# Side-chain swaps in a minibinder against a flavodoxin-like domain-containing protein

Target sequence: MNQERGRKVKKAVILFWSQTGNTEKVAKSIQTGLAEGGFDTTLLRVQEAEEMDFYDSDLVCIGAPSYSWHPPKPVDDYLKAKFNKYKKEGRVKINAPKIPGKNALVFCTYSGPHTGIREAVPVGKYLGQFFEHLGFTVVDEWYVLSEFHGSEENSTLGRMGNIKGLPSAEDLKRIRESARNLASRL

Starting minibinder, 92 residues: GKSDEEIEKELKAQLKEIGFNPKKIVEILRENLKKDDNPYVLMRVVDKHYNERIREIAEKLSPEDRAFFAAFNDYYTGYGGEEALKEYKKLL

A model of the two together, with the target as the first chain:
């Protein structure tokens, strides 16, 4: 009875990098959904997260836009710095054994004007590798179609068609609901 | 140029003092590029200080200053910019 009533609230950190606002909107929707699902949440830009420890959270979410099918360099540098730190601490073990209760969510915003979602999938897989090497389970990869800010051509004439205004309020609502559902399964 | 740590300390103080002033931001970046300060670190500090307002800075600049600023941001994000910064540095 008391043990069930004293169950520890699960913690999530949502890490993101954004300059146009697309990835930030998605990150905020994820935070809201996870909080509705009972998580204690923290939202941080990667530039503000140098001292954050992934292992203090039950769920680490990380998101970035796709820049030339890569994460932006500051995201990549952040993850490499964390990885090197954790490697020195002995957290990178052969066969990458999974740690029960340590989960990661990766998300990537993209416009895909030339090849669509295939411009984003490499980013999600790349981000996930850092967490899998650290014993986290990557529970999902979310790819969010978003306006190419600053280019009318890329936002209207590309592979994905007219993507101006994306992610829409409806898209963000679906992301929030997906995050709430994810929280119920974790 | 200055060490990364010196760049961060000094630039943070300068940005705090000028607040949101796109023209002065570019003037500071030109001055520091002239001193051979690390442009990745310079733009990292600018990005951290202004966060989501980076696009707003670019939109409020003259075409010439916007191109200069874009070269820094492209270099910082890994989207190119290295050759452009080399050319701008020759002109300073």
């Amino acid at each position: 009875m008391n043990q069930e009533r004293g169950r520890k609230v699960k913690k999530a950190v949502i890490l993101f990098w954004s300059q146009t606002g697309n990835t930030e909107k998605v990150a905020k929707s994820i935070q809201t959904g996870l909080a509705e699902g009972g998580f204690d949440t923290t939202l941080l830009r990667v530039q503000e997260a140098e001292e954050m420890d992934f292992y203090d959270s039950d769920l680490v979410c990380i998101g970035a836009p796709s820049y030339s099918w890569h994460p932006p360099k500051p995201v990549d540098d952040y993850l490499k710095a964390k990885f090197n730190k954790y490697k020195k601490e002995g957290r990178v073990k052969i066969n990458a054994p999974k740690i029960p209760g340590k989960n990661a969510l990766v998300f990537c915003t993209y416009s895909g004007p030339h090849t669509g979602i295939r411009e984003a999938v490499p980013v999600g897989k790349y981000l996930g590798q850092f967490f899998e090497h650290l014993g986290f389970t990557v529970v999902d990869e979310w790819y969010v179609l978003s306006e190419f800010h600053g280019s009318e051509e890329n936002s209207t004439l590309g592979r994905m068609g007219n993507i101006k205004g994306l992610p829409s309020a409806e898209d963000l609502k679906r992301i929030r609901e997906s995050a709430r559902n994810l929280a119920s399964r974790l | 140029g200055k060490s990364d740590e010196e760049i961060e300390k000094e630039l943070k103080a300068q940005l705090k003092e000028i607040g949101f002033n796109p023209k002065k931001i570019v003037e500071i970046l030109r001055e520091n590029l002239k001193k051979d300060d690390n442009p990745y670190v310079l733009m990292r500090v600018v990005d951290k200080h202004y966060n989501e307002r980076i696009r707003e800075i670019a939109e409020k600049l003259s075409p010439e200053d916007r191109a200069f600023f874009a070269a820094f941001n492209d270099y910082y994000t890994g989207y190119g910019g290295e050759e452009a910064l080399k050319e701008y540095k020759k002109l300073l």

The site on the target, a flavodoxin-like domain-containing protein, consists mostly of loops. These present the polar Q19, T20, Q47 and S68, the acidic E48 and E50, and the rings of Y67, P72 and F148. Strands contribute W17 and R45, while K73, P74 and D77 are helical. The binder meets this surface with helices 3, 4 and 5 and adjoining loops.

All structures and effects on binding come from a prediction model, so they are plausible estimates rather than measurements. Each variant is made from, and compared with, the best design so far, called the template.

## 1. Y75->D

The swap Y75->D, in binder helix 5, is predicted to impair binding. The tyrosine only grazes target K73, yet with aspartate in its place the binder cannot be placed confidently on the target. So slight a contact does not explain the result; the ring may support the binder's own fold, or aspartate may suit the helix poorly. Y75 stays.

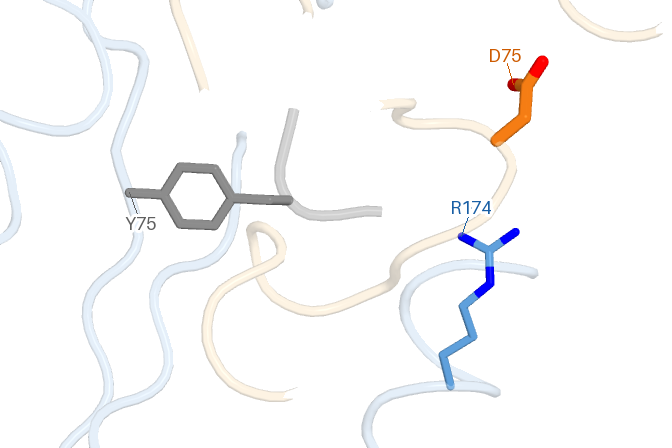
Y75->D near target R174, with the old binder overlaid on the new pose, the old side chain in gray, the new one in orange and the target residue in blue. In every panel, a dashed line is a polar contact in that particular model; the text counts only contacts that most of the models share.

## 2. D47->A

In binder helix 3, D47->A is predicted to be neutral. The aspartate hydrogen bonds to target W17, Q19 and Q47, whereas alanine makes only glancing contact with Q19. The contacts do not explain why losing this network costs so little. The starting design remains the template.

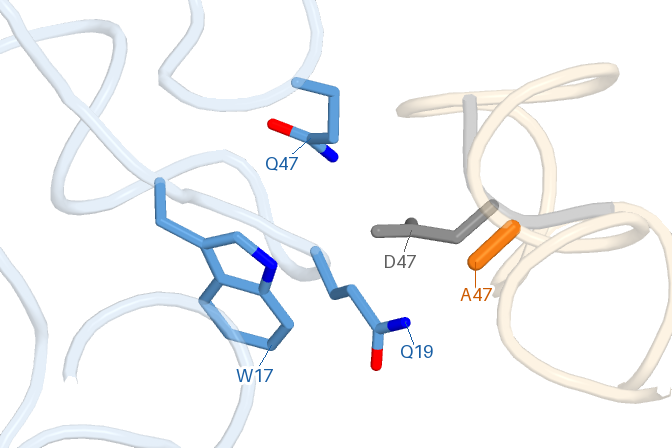
D47->A beside target W17, Q19 and Q47.

## 3. T77->D

For T77->D, in binder helix 5, the predicted effect is negative. Threonine rests against target W17 and Y67, and its backbone hydrogen bonds to the backbone of target K73. With aspartate, no reliable binding pose emerges. A likely reason is that a carboxylate pays heavily for shedding water against these aromatic rings. The swap is dropped.

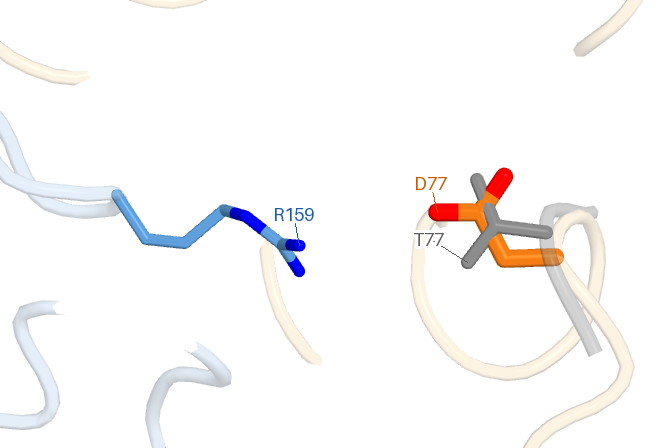
T77->D, with the old binder overlaid on the new pose and target R159 drawn.

## 4. N51->A

N51->A, in the binder loop between helices 3 and 4, is predicted to improve binding greatly. Asparagine both lies against target R45 and hydrogen bonds to it; alanine keeps the packing without the bond. A compact methyl group may fit this spot better than an amide, whose hydrogen bond has to compete with water. This variant becomes the template.

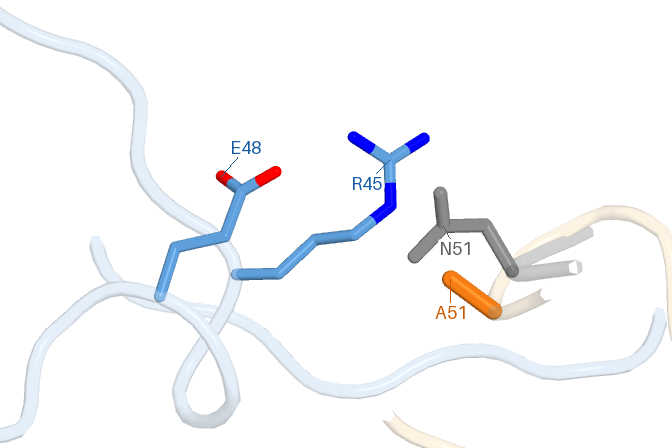
N51->A beside target R45 and E48.

## 5. D47->S

On the new template, D47->S in helix 3 is predicted to be strongly deleterious. Aspartate hydrogen bonds to target W17, Q19 and Q47, while the serine variant has no dependable placement on the target. Losing those bonds cannot be the whole explanation, because alanine loses them too and is neutral in the starting design. The difference could lie in serine's weaker preference for helices or in the changed template. D47 is retained.

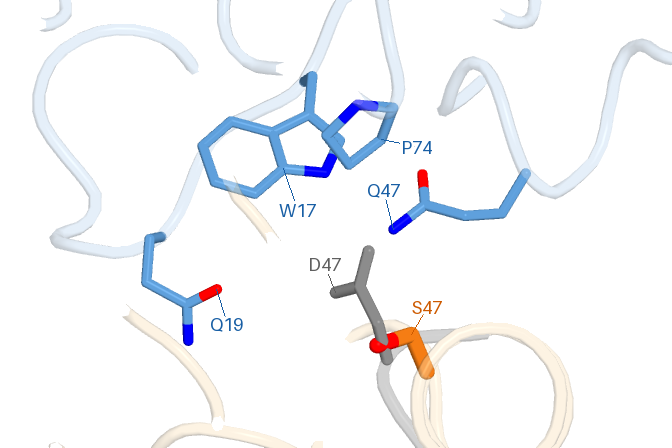
D47->S with target W17, Q19, Q47 and P74.

## 6. E52->G

The swap E52->G, next to A51 in the binder loop, is predicted to be beneficial. Glutamate forms a salt bridge with target R45, which glycine hardly reaches, so no new contact accounts for the gain. Glycine may let the loop turn more comfortably. It also removes a negative charge that, in the starting design, lies close to the like charge of target E24. G52 joins A51 in the template.

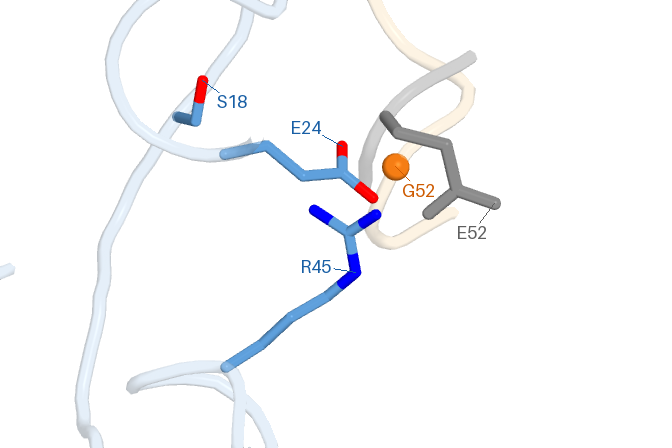
E52->G with target S18, E24 and R45.

## 7. Y79->L

Y79->L, in the binder loop after helix 5, leaves predicted binding about the same. Tyrosine lies against target Y67 and S68. Leucine still packs against Y67 and makes a backbone hydrogen bond to S68, while binder Y40 gains packing with target D77. An aliphatic side chain apparently covers Y67 about as well as a ring does. The template keeps Y79.

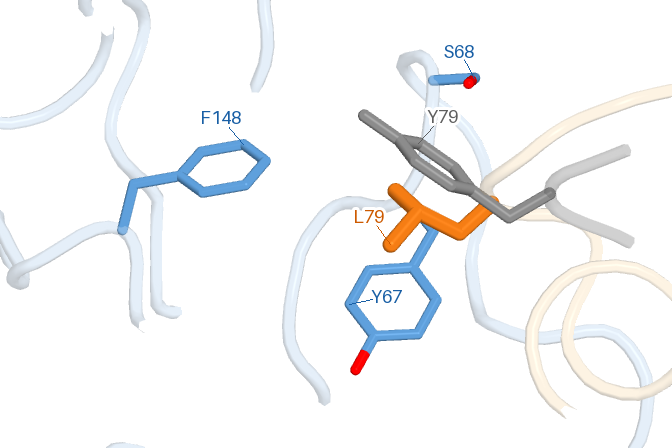
Y79->L near target Y67, S68 and F148.

## 8. K48->R

The swap K48->R, in binder helix 3, is predicted to be neutral. Both side chains lean on target Q47, but only lysine forms a salt bridge with target E50. Elsewhere, binder R55 loses its packing with target T20 and its hydrogen bond to target H149, and binder Y79 no longer packs against target S68. These contacts seem to contribute little on balance. K48 stays.

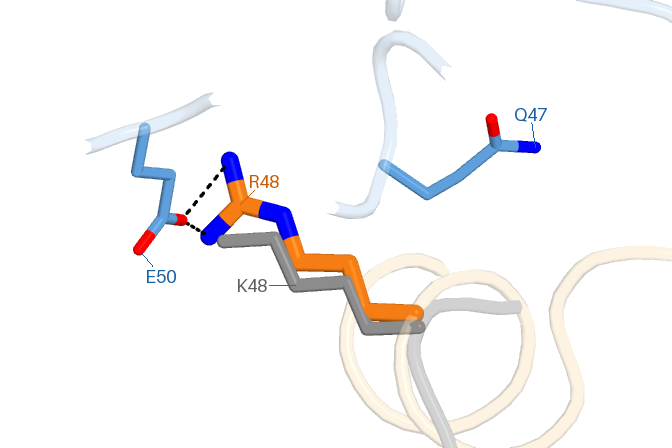
K48->R beside target Q47 and E50.

## 9. T77->I

With T77->I in helix 5, predicted binding is essentially unchanged. Isoleucine reproduces threonine's packing against target W17 and Y67 and keeps the backbone hydrogen bond with target K73, although binder Y79 loses its packing with target S68. Both residues branch at the beta carbon, which suggests that shape matters more here than the hydroxyl group. The swap is not carried forward.

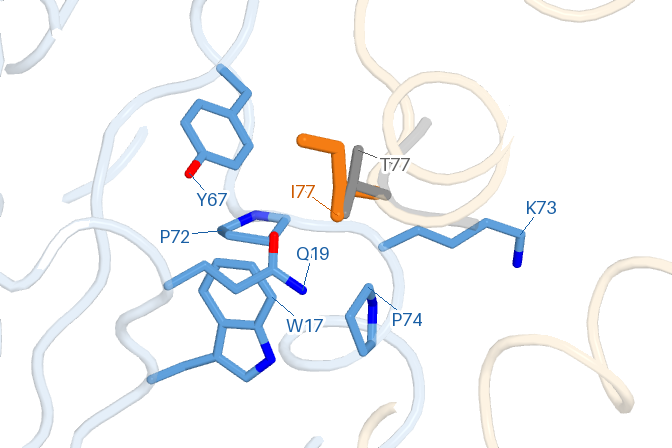
T77->I among target W17, Q19, Y67, P72, K73 and P74.

## 10. D47->S

D47->S recurs, now on the template carrying both A51 and G52, and the predicted effect is again strongly negative. Aspartate hydrogen bonds to target W17, Q19 and Q47 and also packs against Q47, whereas serine merely brushes the glutamines. Packing is also lost between binder R55 and target T20, and between binder Y79 and target S68. Serine seems too short to sustain the network, although this still leaves alanine's earlier neutrality unexplained. The template keeps D47.

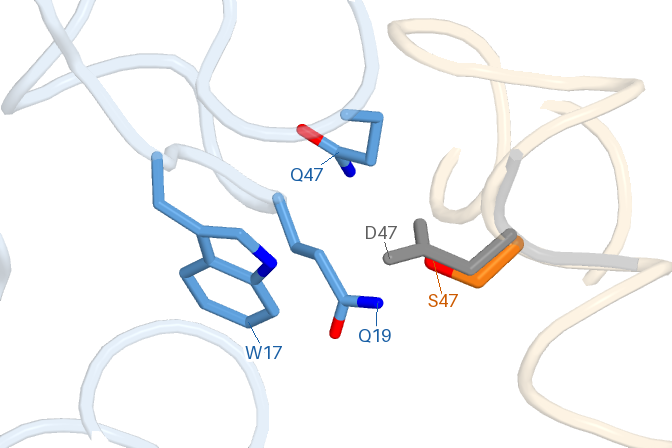
D47->S beside target W17, Q19 and Q47.

## 11. R55->S

In binder helix 4, R55->S has a positive predicted effect. Arginine lies along target T20 and H149, hydrogen bonding to H149 and to the backbone of T20. Serine instead bonds to the backbone of target Q19, and binder Y79 loses its packing with target S68. A short side chain gives up less freedom on binding than a long, flexible one, which may outweigh the lost contacts. S55 enters the template.

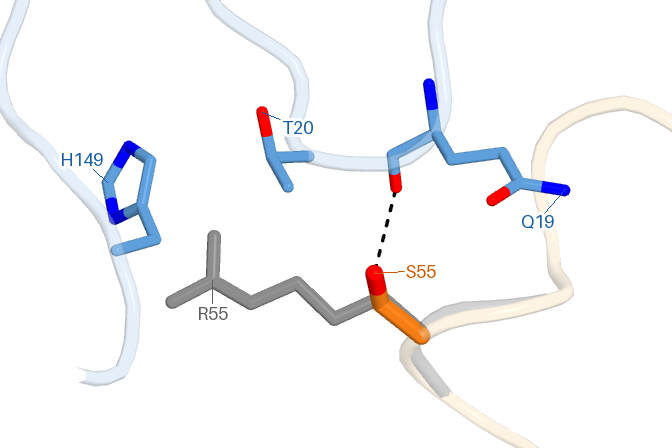
R55->S with target Q19, T20 and H149.

## 12. I54->V

The neighboring swap in helix 4, I54->V, is predicted to make no appreciable difference. Either residue sits against target Q19, so isoleucine's extra carbon appears dispensable for this contact. I54 is retained.

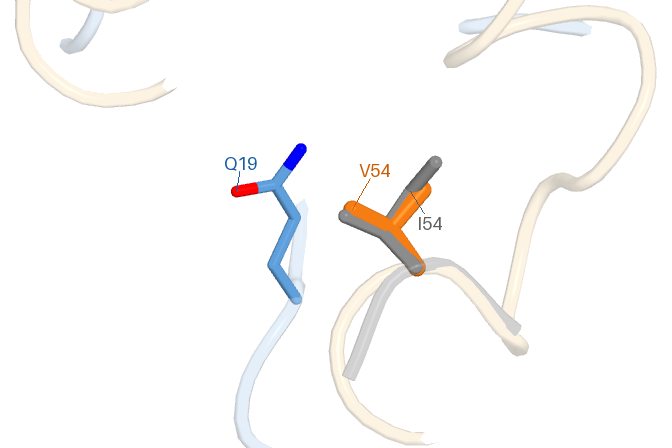
I54->V beside target Q19.

## 13. A51->G

Back in the loop between helices 3 and 4, A51->G is predicted to impair binding severely. In the current template alanine packs against target Q47, whereas glycine only skims target R45. Binder K48 gains packing with target Q47, and binder Y79 with target S68, but this does not compensate. Taken with the asparagine result, this suggests that a methyl group is about the size the space allows. Consecutive glycines at 51 and 52 may also leave the loop too mobile. A51 stays.

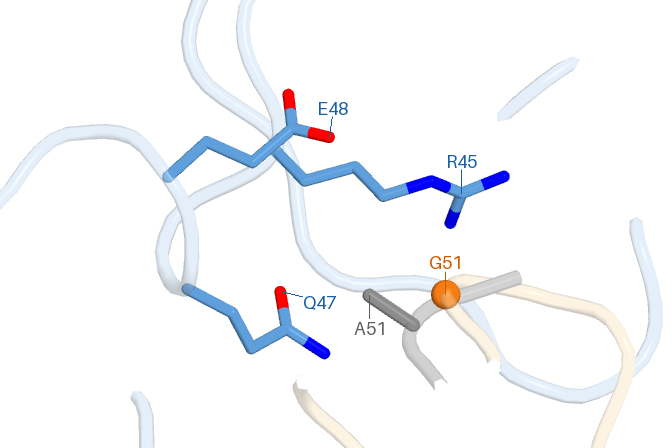
A51->G with target R45, Q47 and E48.

## 14. Y76->E

Y76->E, in binder helix 5, is predicted to be highly deleterious. The tyrosine lies against target P74, and with glutamate the binder's position on the target becomes uncertain. Aromatic rings pair well with proline, and a flexible, charged side chain probably cannot replace that flat, largely nonpolar surface. The swap is discarded.

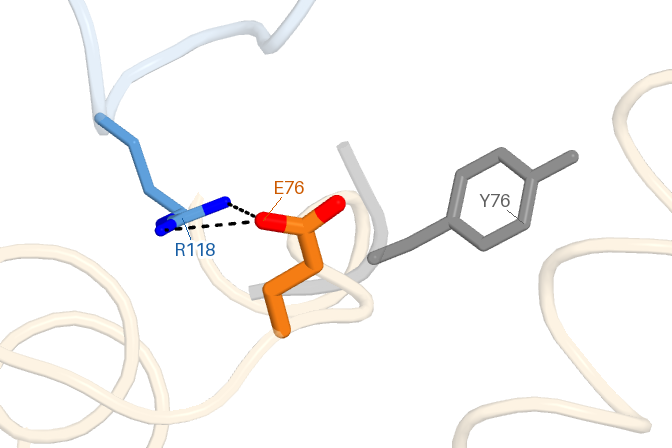
Y76->E, with the old binder overlaid on the new pose and target R118 drawn.

## 15. T77->Q

For T77->Q in helix 5, the predicted effect is large and negative. Glutamine preserves the packing against target W17 and Y67 and the backbone bond with target K73, and even adds a hydrogen bond to target Q19. The contacts therefore do not explain the loss. Since isoleucine is tolerated and aspartate is not, the position may prefer a beta-branched side chain to one ending in a strongly polar group. T77 is retained.

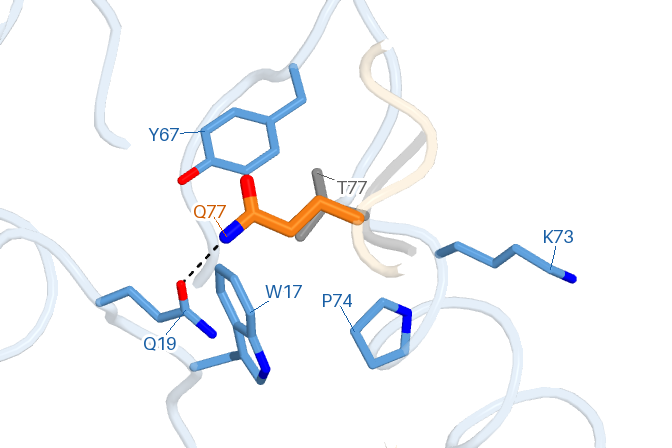
T77->Q among target W17, Q19, Y67, K73 and P74.

## The final design and what the target favors

The best design is variant 11, which carries N51->A, E52->G and R55->S and is predicted to bind far better than the start, with a confidently modelled interface.

Final sequence: GKSDEEIEKELKAQLKEIGFNPKKIVEILRENLKKDDNPYVLMRVVDKHYAGRISEIAEKLSPEDRAFFAAFNDYYTGYGGEEALKEYKKLL

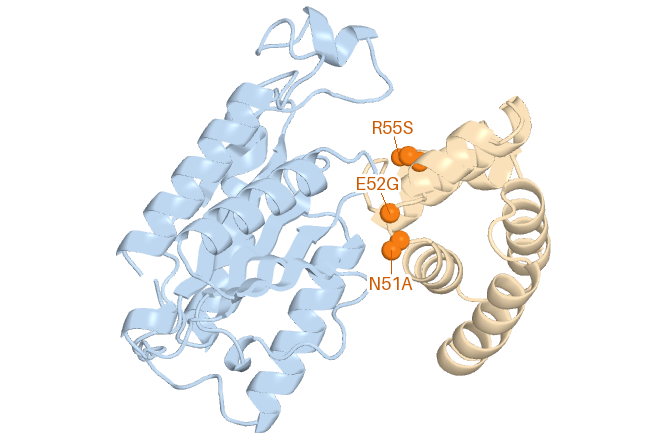
The final complex, with the target in pale blue, the binder in pale orange and the side chains that differ from the start as orange spheres.

The predictions favor a binder that covers target W17, Y67 and P74 with uncharged packing surfaces. That means an aromatic ring at binder position 76, a beta-branched threonine or isoleucine at 77, and tyrosine or leucine at 79. Acidic swaps at 75, 76 and 77 are all disfavored, as is glutamine at 77.

On the polar side of the site, binder D47 hydrogen bonds to target W17, Q19 and Q47. Serine is strongly disfavored there, although alanine is tolerated in the starting design. Lysine and arginine serve about equally at 48, as do isoleucine and valine at 54. Binder Y40 and N73 hydrogen bond to target D77 and Q19, respectively, but no variant tests them.

Around the loop between binder helices 3 and 4, the predictions favor small residues: alanine at 51, where both asparagine and glycine fare much worse, glycine at 52, and serine at 55 reaching the target backbone. In this stretch, the larger polar side chains of the start are predicted to be less favorable despite the hydrogen bonds and salt bridge they form.